# Mutating an antibody Fv against a bacterial NIPSNAP domain-containing protein

Target sequence: MDVQFGKLGAALEIIKEWGAEKKKSSGFAKSTGGVVYTGYIGVSAAHIVDEYVFNSLDEFEKALADMAQPQFKPFAERMAQVIIPGTQKWQIFKIIG

Starting heavy (HC) and light (LC) chains, each numbered sequentially: VH: EVKLLESGPGLVQPSQTLSLTCTVSGFSLLLSIVSWVRQPPGKGLEWIAAIQLMGIKNYNSALKSRLSINRDTSKSQVFLKMNSLQTEDTAIYFCTRESLRGEIEYWGPGTMVTVSS VL: DIQMTQSPPSLSASLGDKVTITCQASQDIGNELAWYQQKPGKAPRQLIRYDSSRALGTPSRFSGSGSGRDFSFSISNVASEDIASYYCLQDKSLKTFGAGTKLEIK

This is the structural model for those sequences.
Amino acid sequence: MDVQFGKLGAALEIIKEWGAEKKKSSGFAKSTGGVVYTGYIGVSAAHIVDEYVFNSLDEFEKALADMAQPQFKPFAERMAQVIIPGTQKWQIFKIIG
Amino acid sequence: EVKLLESGPGLVQPSQTLSLTCTVSGFSLLLSIVSWVRQPPGKGLEWIAAIQLMGIKNYNSALKSRLSINRDTSKSQVFLKMNSLQTEDTAIYFCTRESLRGEIEYWGPGTMVTVSS
Amino acid sequence: DIQMTQSPPSLSASLGDKVTITCQASQDIGNELAWYQQKPGKAPRQLIRYDSSRALGTPSRFSGSGSGRDFSFSISNVASEDIASYYCLQDKSLKTFGAGTKLEIK
Repeated sequence: MDVQFGKLGAALEIIKEWGAEKKKSSGFAKSTGGVVYTGYIGVSAAHIVDEYVFNSLDEFEKALADMAQPQFKPFAERMAQVIIPGTQKWQIFKIIG
Repeated sequence: EVKLLESGPGLVQPSQTLSLTCTVSGFSLLLSIVSWVRQPPGKGLEWIAAIQLMGIKNYNSALKSRLSINRDTSKSQVFLKMNSLQTEDTAIYFCTRESLRGEIEYWGPGTMVTVSS
Repeated sequence: DIQMTQSPPSLSASLGDKVTITCQASQDIGNELAWYQQKPGKAPRQLIRYDSSRALGTPSRFSGSGSGRDFSFSISNVASEDIASYYCLQDKSLKTFGAGTKLEIK
């Protein structure tokens, strides 16, 4: 996802708070989670990656279902104020070795 | 097999609210991005809304004030609501599935919506 | 918002011709462009993704190129089954289709 000009700090703070709530009250507690990257060389510094590792796709699906709970709704709304709309992309990888 | 099927009212009057349902099968709605694309008769394609993982919602900027997208993952359904209909909203409405990288990979057959007095 | 300017709006070709359709983005979109084919009365189908990669089942006579703001789509050896409308789609921020190009065979 790409951050609006001047909004990187705000976006990272929201991700930190959202990640803490995910670990506290959802299936994300089962993840090795919350590694956050920004661009450094060859990638824009306004580009953010939020990475989680789950033991199975089923555990990830259950964690996603928990995001419908009311305590998570404000975070998505706050992120929408600092992200360039439609720049959120998703990738799922299988760890082999 | 991935399937998407639109259902809607067919004919509606100006100023009314459009409600469309997309019923999906063959994939998990929790791990999927579902979107709506419309096409006025004889005209081009217009992407209008998507609902993503985490329930993140995206809207066409010009239509955003009139649109609402929601889903019920337990029923495998996605809902589109459009307020304050005008005759220019007459179109075929397609339900689509996007890849996680945002490519439109699967299309429903579309449902025709006519806005007329 | 990213606008897509697609041209030409229509195109008439003979069987065996090579045709080229262009799209220009209002800002840099990298390679985040796809090309769609819509045959009359049917839902669209993706032919090209990431500006130049063929989608599964796309014949090799369809090709895409470009980057940044300027993109081209070509059909070599045009056949009667290629009668369709063609659309570019940017996916950098939200989604915007080009206005479309209607291909007819003389």

All structures and binding effects described here are predicted, not measured.

## Trial 1: HC isoleucine 33 to glutamate, HC methionine 54 to glutamate, LC lysine 95 to tyrosine

HC Ile33 grazes target Trp90, HC Met54 in CDR-H2 packs against target Trp18, Leu64, Met67 and Trp90, and LC Lys95 sits near the like-charged target Lys89. The variant's affinity is estimated to be far below that of the starting design, which is retained. No reliable pose emerges, so contacts cannot tell us which mutation is responsible.

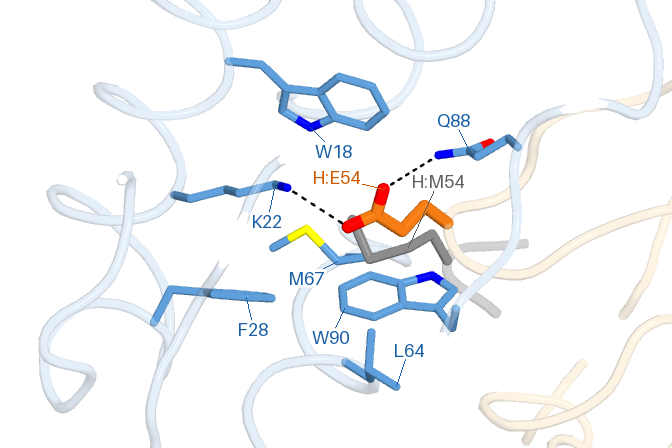
HC methionine 54 to glutamate near target Trp18, Lys22 and Trp90, with the old side chain gray, the new one orange and the target blue. In every panel, a dashed line is a polar contact in that particular model; the description keeps to bonds found in a majority of the models.

## Trial 2: HC glycine 55 to tyrosine

HC Gly55, in CDR-H2, has no steady contact with the target. Predicted binding is enhanced by the mutation, and this becomes the best design so far. The tyrosine packs against target Met67 and Ala68, and HC Ile56 reaches target Gln88, although LC Ser93 loses a hydrogen bond. The ring probably covers nonpolar surface that glycine left unused.

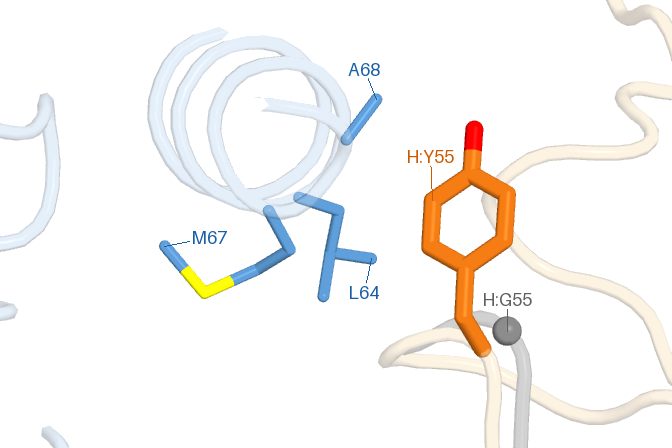
HC glycine 55 to tyrosine, beside target Leu64, Met67 and Ala68.

## Trial 3: HC glutamine 52 to aspartate, LC lysine 92 to arginine

HC Gln52 hydrogen-bonds to target Trp90, while LC Lys92 in CDR-L3 only brushes target Gly86 and Thr87. With both mutations, the binder is expected to outbind the best design so far, and both are carried forward.

The aspartate keeps the hydrogen bond, and the arginine forms a salt bridge with target Asp2. CDR-H2 also resettles: HC Ile56 gains target Trp18 and Ala76, HC Asn58 bonds to target Gln88, and HC Leu53 and HC Met54 give up some packing. Either mutation could supply the gain.

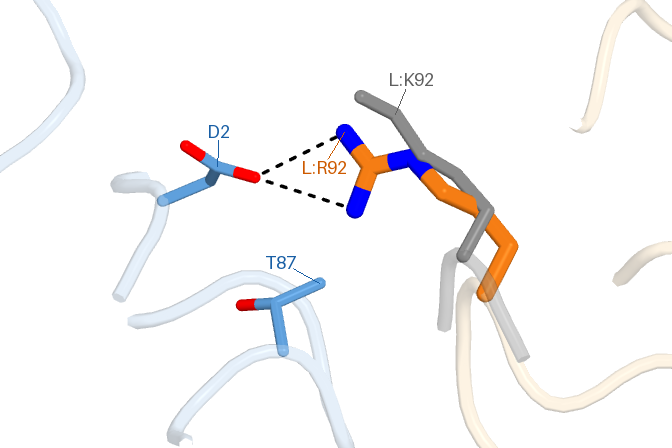
LC lysine 92 to arginine, with target Asp2 and Thr87.

## Trial 4: HC leucine 53 to threonine

HC Leu53 packs against target Leu64 and Trp90. Threonine makes predicted binding much weaker, so leucine stays. The new residue still touches target Leu64 and hydrogen-bonds to Trp90, but HC Asp52 loses its own bond to that tryptophan, and CDR-H1 loses contacts with target Leu57 and Glu61. A small polar residue seems a poor substitute for leucine's hydrophobic bulk.

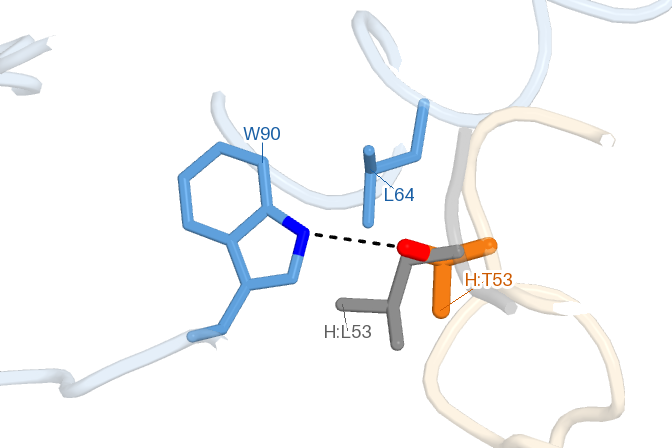
HC leucine 53 to threonine, with target Leu64 and Trp90.

## Trial 5: HC leucine 53 to asparagine

The same leucine, lying against target Leu64 and Trp90, is exchanged for an amide of similar size. In the model the complex is strongly destabilized, and the mutation is dropped. Asparagine only skims target Leu64 and Ala68, and compensating contacts elsewhere come with losses in CDR-H1. Taken with threonine, this suggests the site needs a nonpolar side chain.

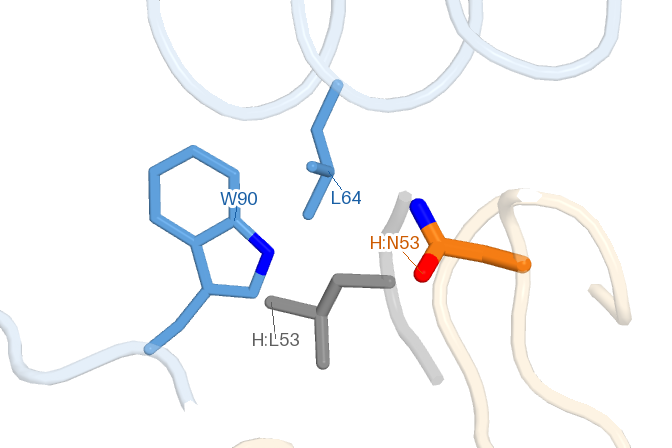
HC leucine 53 to asparagine, with target Leu64 and Trp90.

## Trial 6: HC methionine 54 to glutamate, LC aspartate 91 to serine, LC serine 93 to alanine

HC Met54 now packs against target Trp18, Lys22, Met67 and Trp90. LC Asp91 makes a backbone hydrogen bond to target Lys89, and LC Ser93 is again bonded to the backbone of target Pro85. Modelled in complex, the variant appears to be a stronger binder and becomes the best design so far.

The glutamate still packs on both tryptophans and adds a salt bridge to target Lys22. LC Ser91 keeps the backbone bond, while LC Ala93 makes only glancing contact. The salt bridge is a plausible contributor, though it is not isolated. Glutamate 54 was also in trial 1, so its company evidently matters.

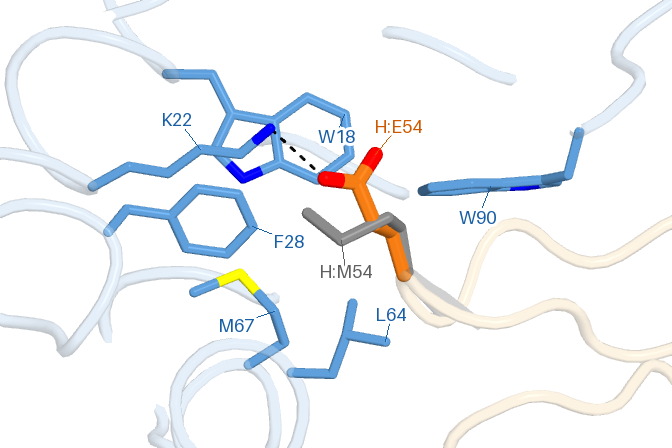
HC methionine 54 to glutamate, among target Trp18, Lys22 and Trp90.

## Trial 7: HC leucine 30 to valine, HC glutamate 54 to glutamine

HC Leu30 in CDR-H1 rests on target Glu61, Leu64 and Ala65, and HC Glu54 pairs with target Lys22. Estimated affinity is close to that of the best design so far, which stands. Valine reaches the same residues, and glutamine keeps the tryptophan packing while hydrogen-bonding to the lysine. A neutral polar partner may therefore be enough.

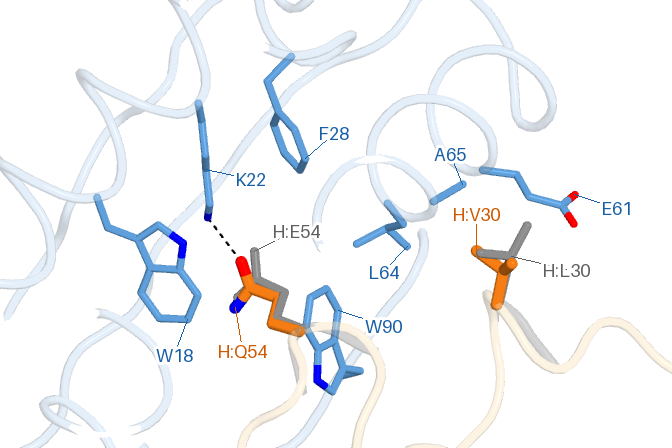
HC leucine 30 to valine and HC glutamate 54 to glutamine, with target Trp18, Lys22, Glu61 and Leu64.

## Trial 8: HC serine 28 to histidine, LC alanine 93 to glutamine

HC Ser28 hydrogen-bonds to target Glu61, and LC Ala93 lightly touches target Pro85, Gly86 and Thr87. Computed binding is diminished by the pair, and neither is kept. Histidine makes only marginal contact with the glutamate, while glutamine packs on target Ile84. The lost hydrogen bond could be the cost, but the effects are not separated.

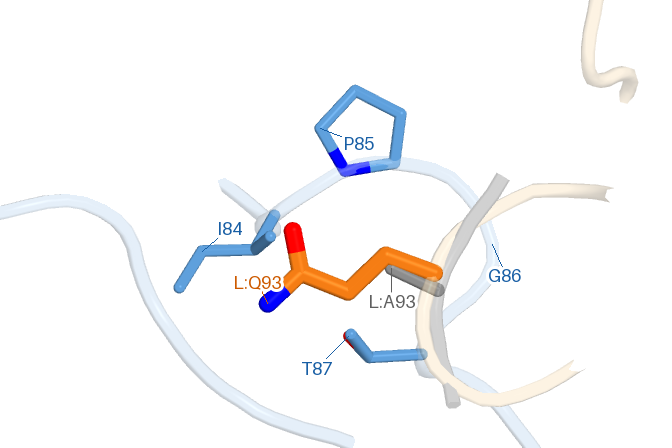
LC alanine 93 to glutamine, along target Ile84 to Thr87.

## Trial 9: HC leucine 53 to isoleucine, HC lysine 57 to arginine, HC glycine 102 to tyrosine

HC Leu53 packs on target Leu64 and Trp90, HC Lys57 grazes target Ala80, and HC Gly102 in CDR-H3 grazes target Lys89. With these mutations the binder is expected to underperform the best design so far, so they are set aside.

Isoleucine and arginine touch what their predecessors did. Tyrosine packs on target Gln88 and Lys89, and LC Glu32 gains a salt bridge to that lysine. However, HC Ser28 and HC Asp52 lose their hydrogen bonds and HC Ile56 leaves target Gln88, so the new contacts may displace better ones.

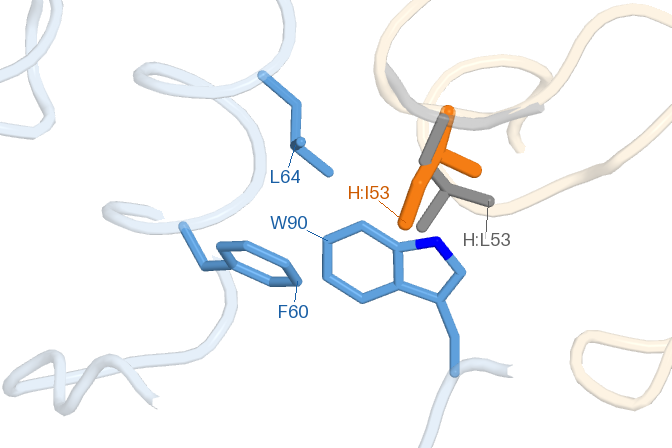
HC leucine 53 to isoleucine, with target Phe60, Leu64 and Trp90.

## Trial 10: HC leucine 100 to aspartate

HC Leu100 in CDR-H3 makes a backbone-to-backbone hydrogen bond with target Trp90 and packs against Trp90 and Ile92. Aspartate makes predicted binding weaker and is not kept. Both the bond and the packing disappear, probably because a short, charged side chain is costly to bury against this hydrophobic patch.

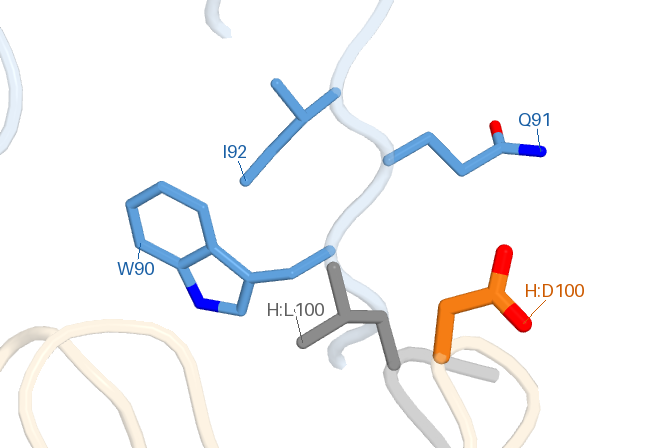
HC leucine 100 to aspartate, with target Trp90, Gln91 and Ile92.

## Trial 11: LC arginine 92 to lysine

LC Arg92 forms the salt bridge with target Asp2. When the reversion is modelled, the complex is essentially unaffected, and arginine stays. Lysine loses the bridge and merely brushes target Gly86, Thr87 and Lys89. The bridge thus seems to be worth little, which points indirectly to HC Asp52 as the source of the gain in trial 3.

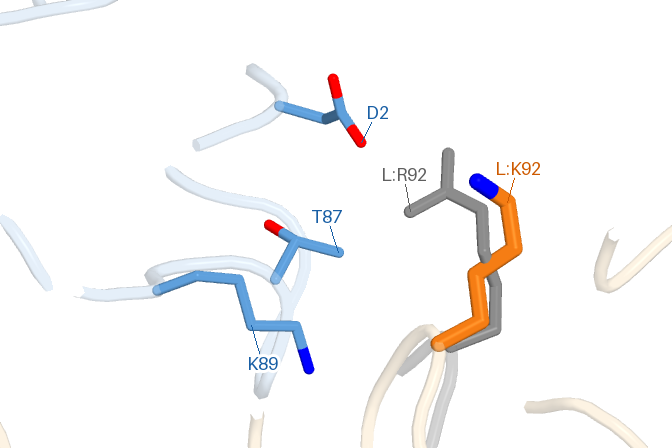
LC arginine 92 to lysine, with target Asp2, Thr87 and Lys89.

## Trial 12: HC leucine 100 to isoleucine

HC Leu100, bonded to the backbone of target Trp90 and packed on Trp90 and Ile92, is exchanged for its isomer. The modelled variant appears to be a weaker binder, so leucine remains. Isoleucine preserves those contacts, but neighboring HC Arg101 loses its backbone hydrogen bond to target Lys89. Branching close to the backbone may disturb the loop, suggesting that shape matters alongside hydrophobicity.

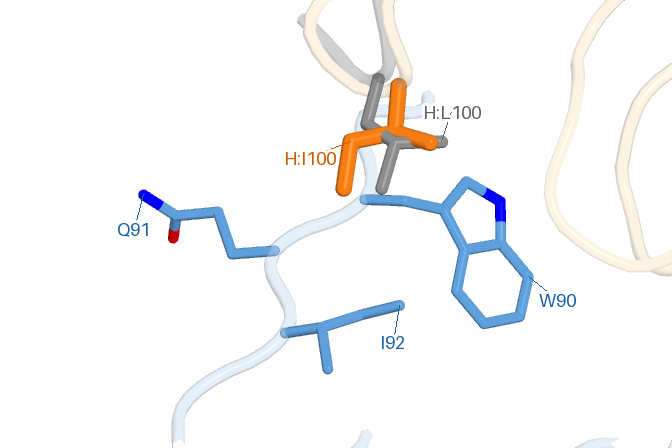
HC leucine 100 to isoleucine, with target Trp90, Gln91 and Ile92.

## Trial 13: LC arginine 92 to tyrosine

Here the partner of target Asp2, LC Arg92, becomes aromatic. Estimated affinity is about the same as that of the best design so far, which is retained. Tyrosine hydrogen-bonds to target Asp2, packs on Thr87 and makes a backbone bond to Lys89. With arginine, lysine and tyrosine faring alike, this position looks permissive.

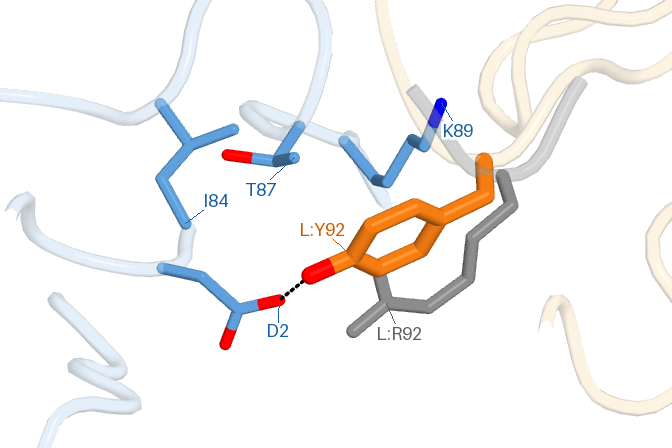
LC arginine 92 to tyrosine, with target Asp2, Thr87 and Lys89.

## Trial 14: HC glycine 102 to tyrosine, LC serine 91 to arginine

HC Gly102 lies just within reach of target Lys89, to which LC Ser91 makes a backbone hydrogen bond. Predicted binding is diminished, and both mutations are dropped. Tyrosine again packs on target Gln88 and Lys89, but LC Arg91 and HC Arg101 both lack the backbone bonds to that lysine. As in trial 9, HC Ser28 and HC Ile56 also lose contacts. Crowding or charge repulsion around target Lys89 could be responsible.

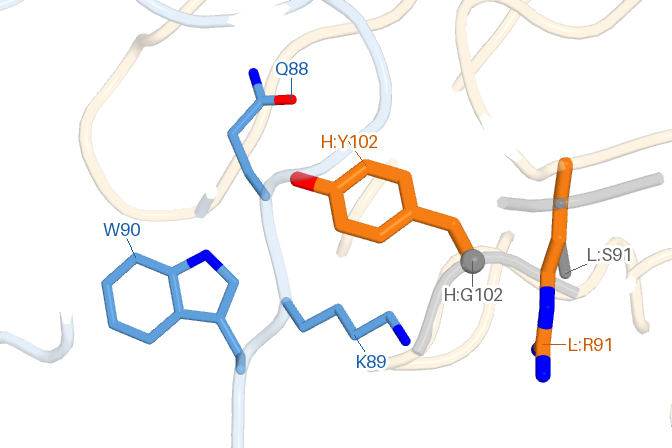
HC glycine 102 to tyrosine and LC serine 91 to arginine, with target Gln88, Lys89 and Trp90.

## Trial 15: HC glutamate 54 to methionine, HC tyrosine 55 to glycine

HC Glu54 bridges to target Lys22 and HC Tyr55 covers target Met67 and Ala68. With both reverted, the binder is expected to fall far short of the best design so far, which stands. Methionine packs broadly but cannot form the salt bridge, glycine makes no steady contact, and HC Ile56 and HC Asn58 let go of target Gln88. Given trial 2, losing the tyrosine probably explains at least part of the drop.

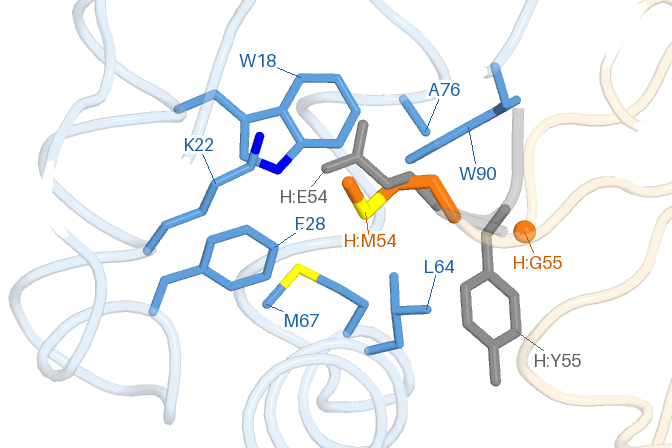
HC glutamate 54 to methionine and HC tyrosine 55 to glycine, with target Trp18, Lys22, Met67 and Trp90.

## Trial 16: HC glutamate 54 to histidine, HC asparagine 58 to proline

HC Glu54 sits against target Trp18, Lys22 and Trp90, and HC Asn58 hydrogen-bonds to target Gln88. The mutations leave predicted binding about the same and are not adopted. Histidine hydrogen-bonds to the lysine and extends the packing to target Phe28 and Met67. Proline gives up the bond to Gln88, and HC Ile56 loses target Met79. The gains and losses may simply cancel.

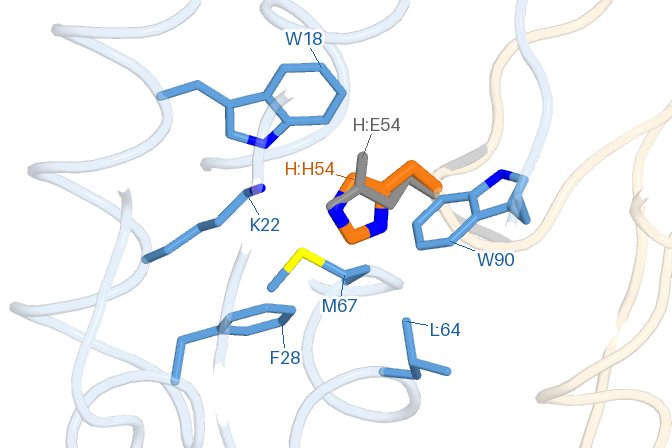
HC glutamate 54 to histidine, among target Trp18, Lys22, Phe28, Met67 and Trp90.

## Trial 17: LC serine 91 to proline, LC arginine 92 to glycine

LC Ser91 makes its backbone bond to target Lys89, and LC Arg92 pairs with target Asp2. The modelled complex is greatly destabilized, and neither mutation is kept. Both interactions vanish, as does the backbone bond between LC Leu94 and target Pro85. Since the salt bridge appeared dispensable, a rigid proline beside a flexible glycine has more likely reshaped CDR-L3.

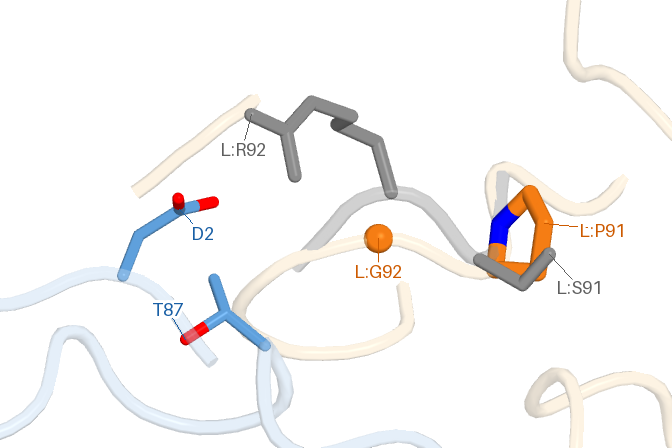
LC serine 91 to proline and LC arginine 92 to glycine, with target Asp2 and Thr87.

## The resulting design

The best design overall comes from trial 6 and is predicted to bind far better than the start, with a confidently modelled interface. It carries HC Asp52, Glu54 and Tyr55, and LC Ser91, Arg92 and Ala93.

Final sequence: VH: EVKLLESGPGLVQPSQTLSLTCTVSGFSLLLSIVSWVRQPPGKGLEWIAAIDLEYIKNYNSALKSRLSINRDTSKSQVFLKMNSLQTEDTAIYFCTRESLRGEIEYWGPGTMVTVSS VL: DIQMTQSPPSLSASLGDKVTITCQASQDIGNELAWYQQKPGKAPRQLIRYDSSRALGTPSRFSGSGSGRDFSFSISNVASEDIASYYCLQSRALKTFGAGTKLEIK

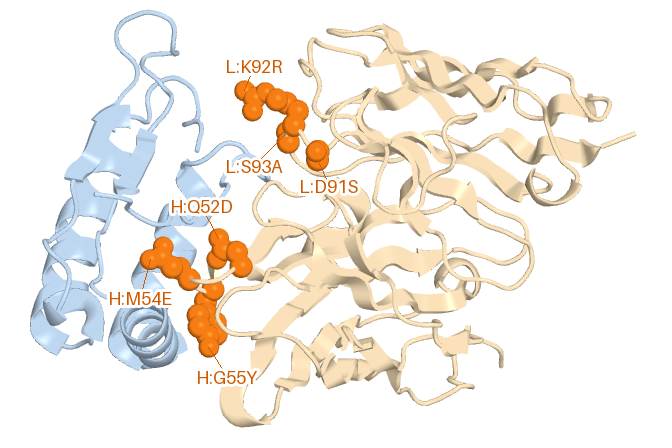
The final complex, with the target pale blue, the binder pale orange and the mutated side chains as orange spheres.

## What this target wants from a binder

The predictions favor hydrophobic packing around target Leu64, Trp90 and Ile92, with leucine at HC 53 and HC 100, and tyrosine at HC 55 over target Met67 and Ala68. HC 54 suits a residue that packs on the target's tryptophans while offering a polar group to Lys22, such as glutamate, glutamine or histidine. HC Asp52 supplies a hydrogen bond to target Trp90, while HC Ser28, Leu30 and Leu31 hold the helix around target Glu61.

They also favor preserving the backbone hydrogen bonds from HC 100, HC 101, LC 91 and LC 94 to the target loop spanning Pro85 to Trp90, whereas the side chain at LC 92 can vary. They disfavor polar residues at HC 53, aspartate or isoleucine at HC 100, and the proline-glycine pair in CDR-L3. Added bulk near target Lys89 also looks unfavorable, although it was only tested in combinations.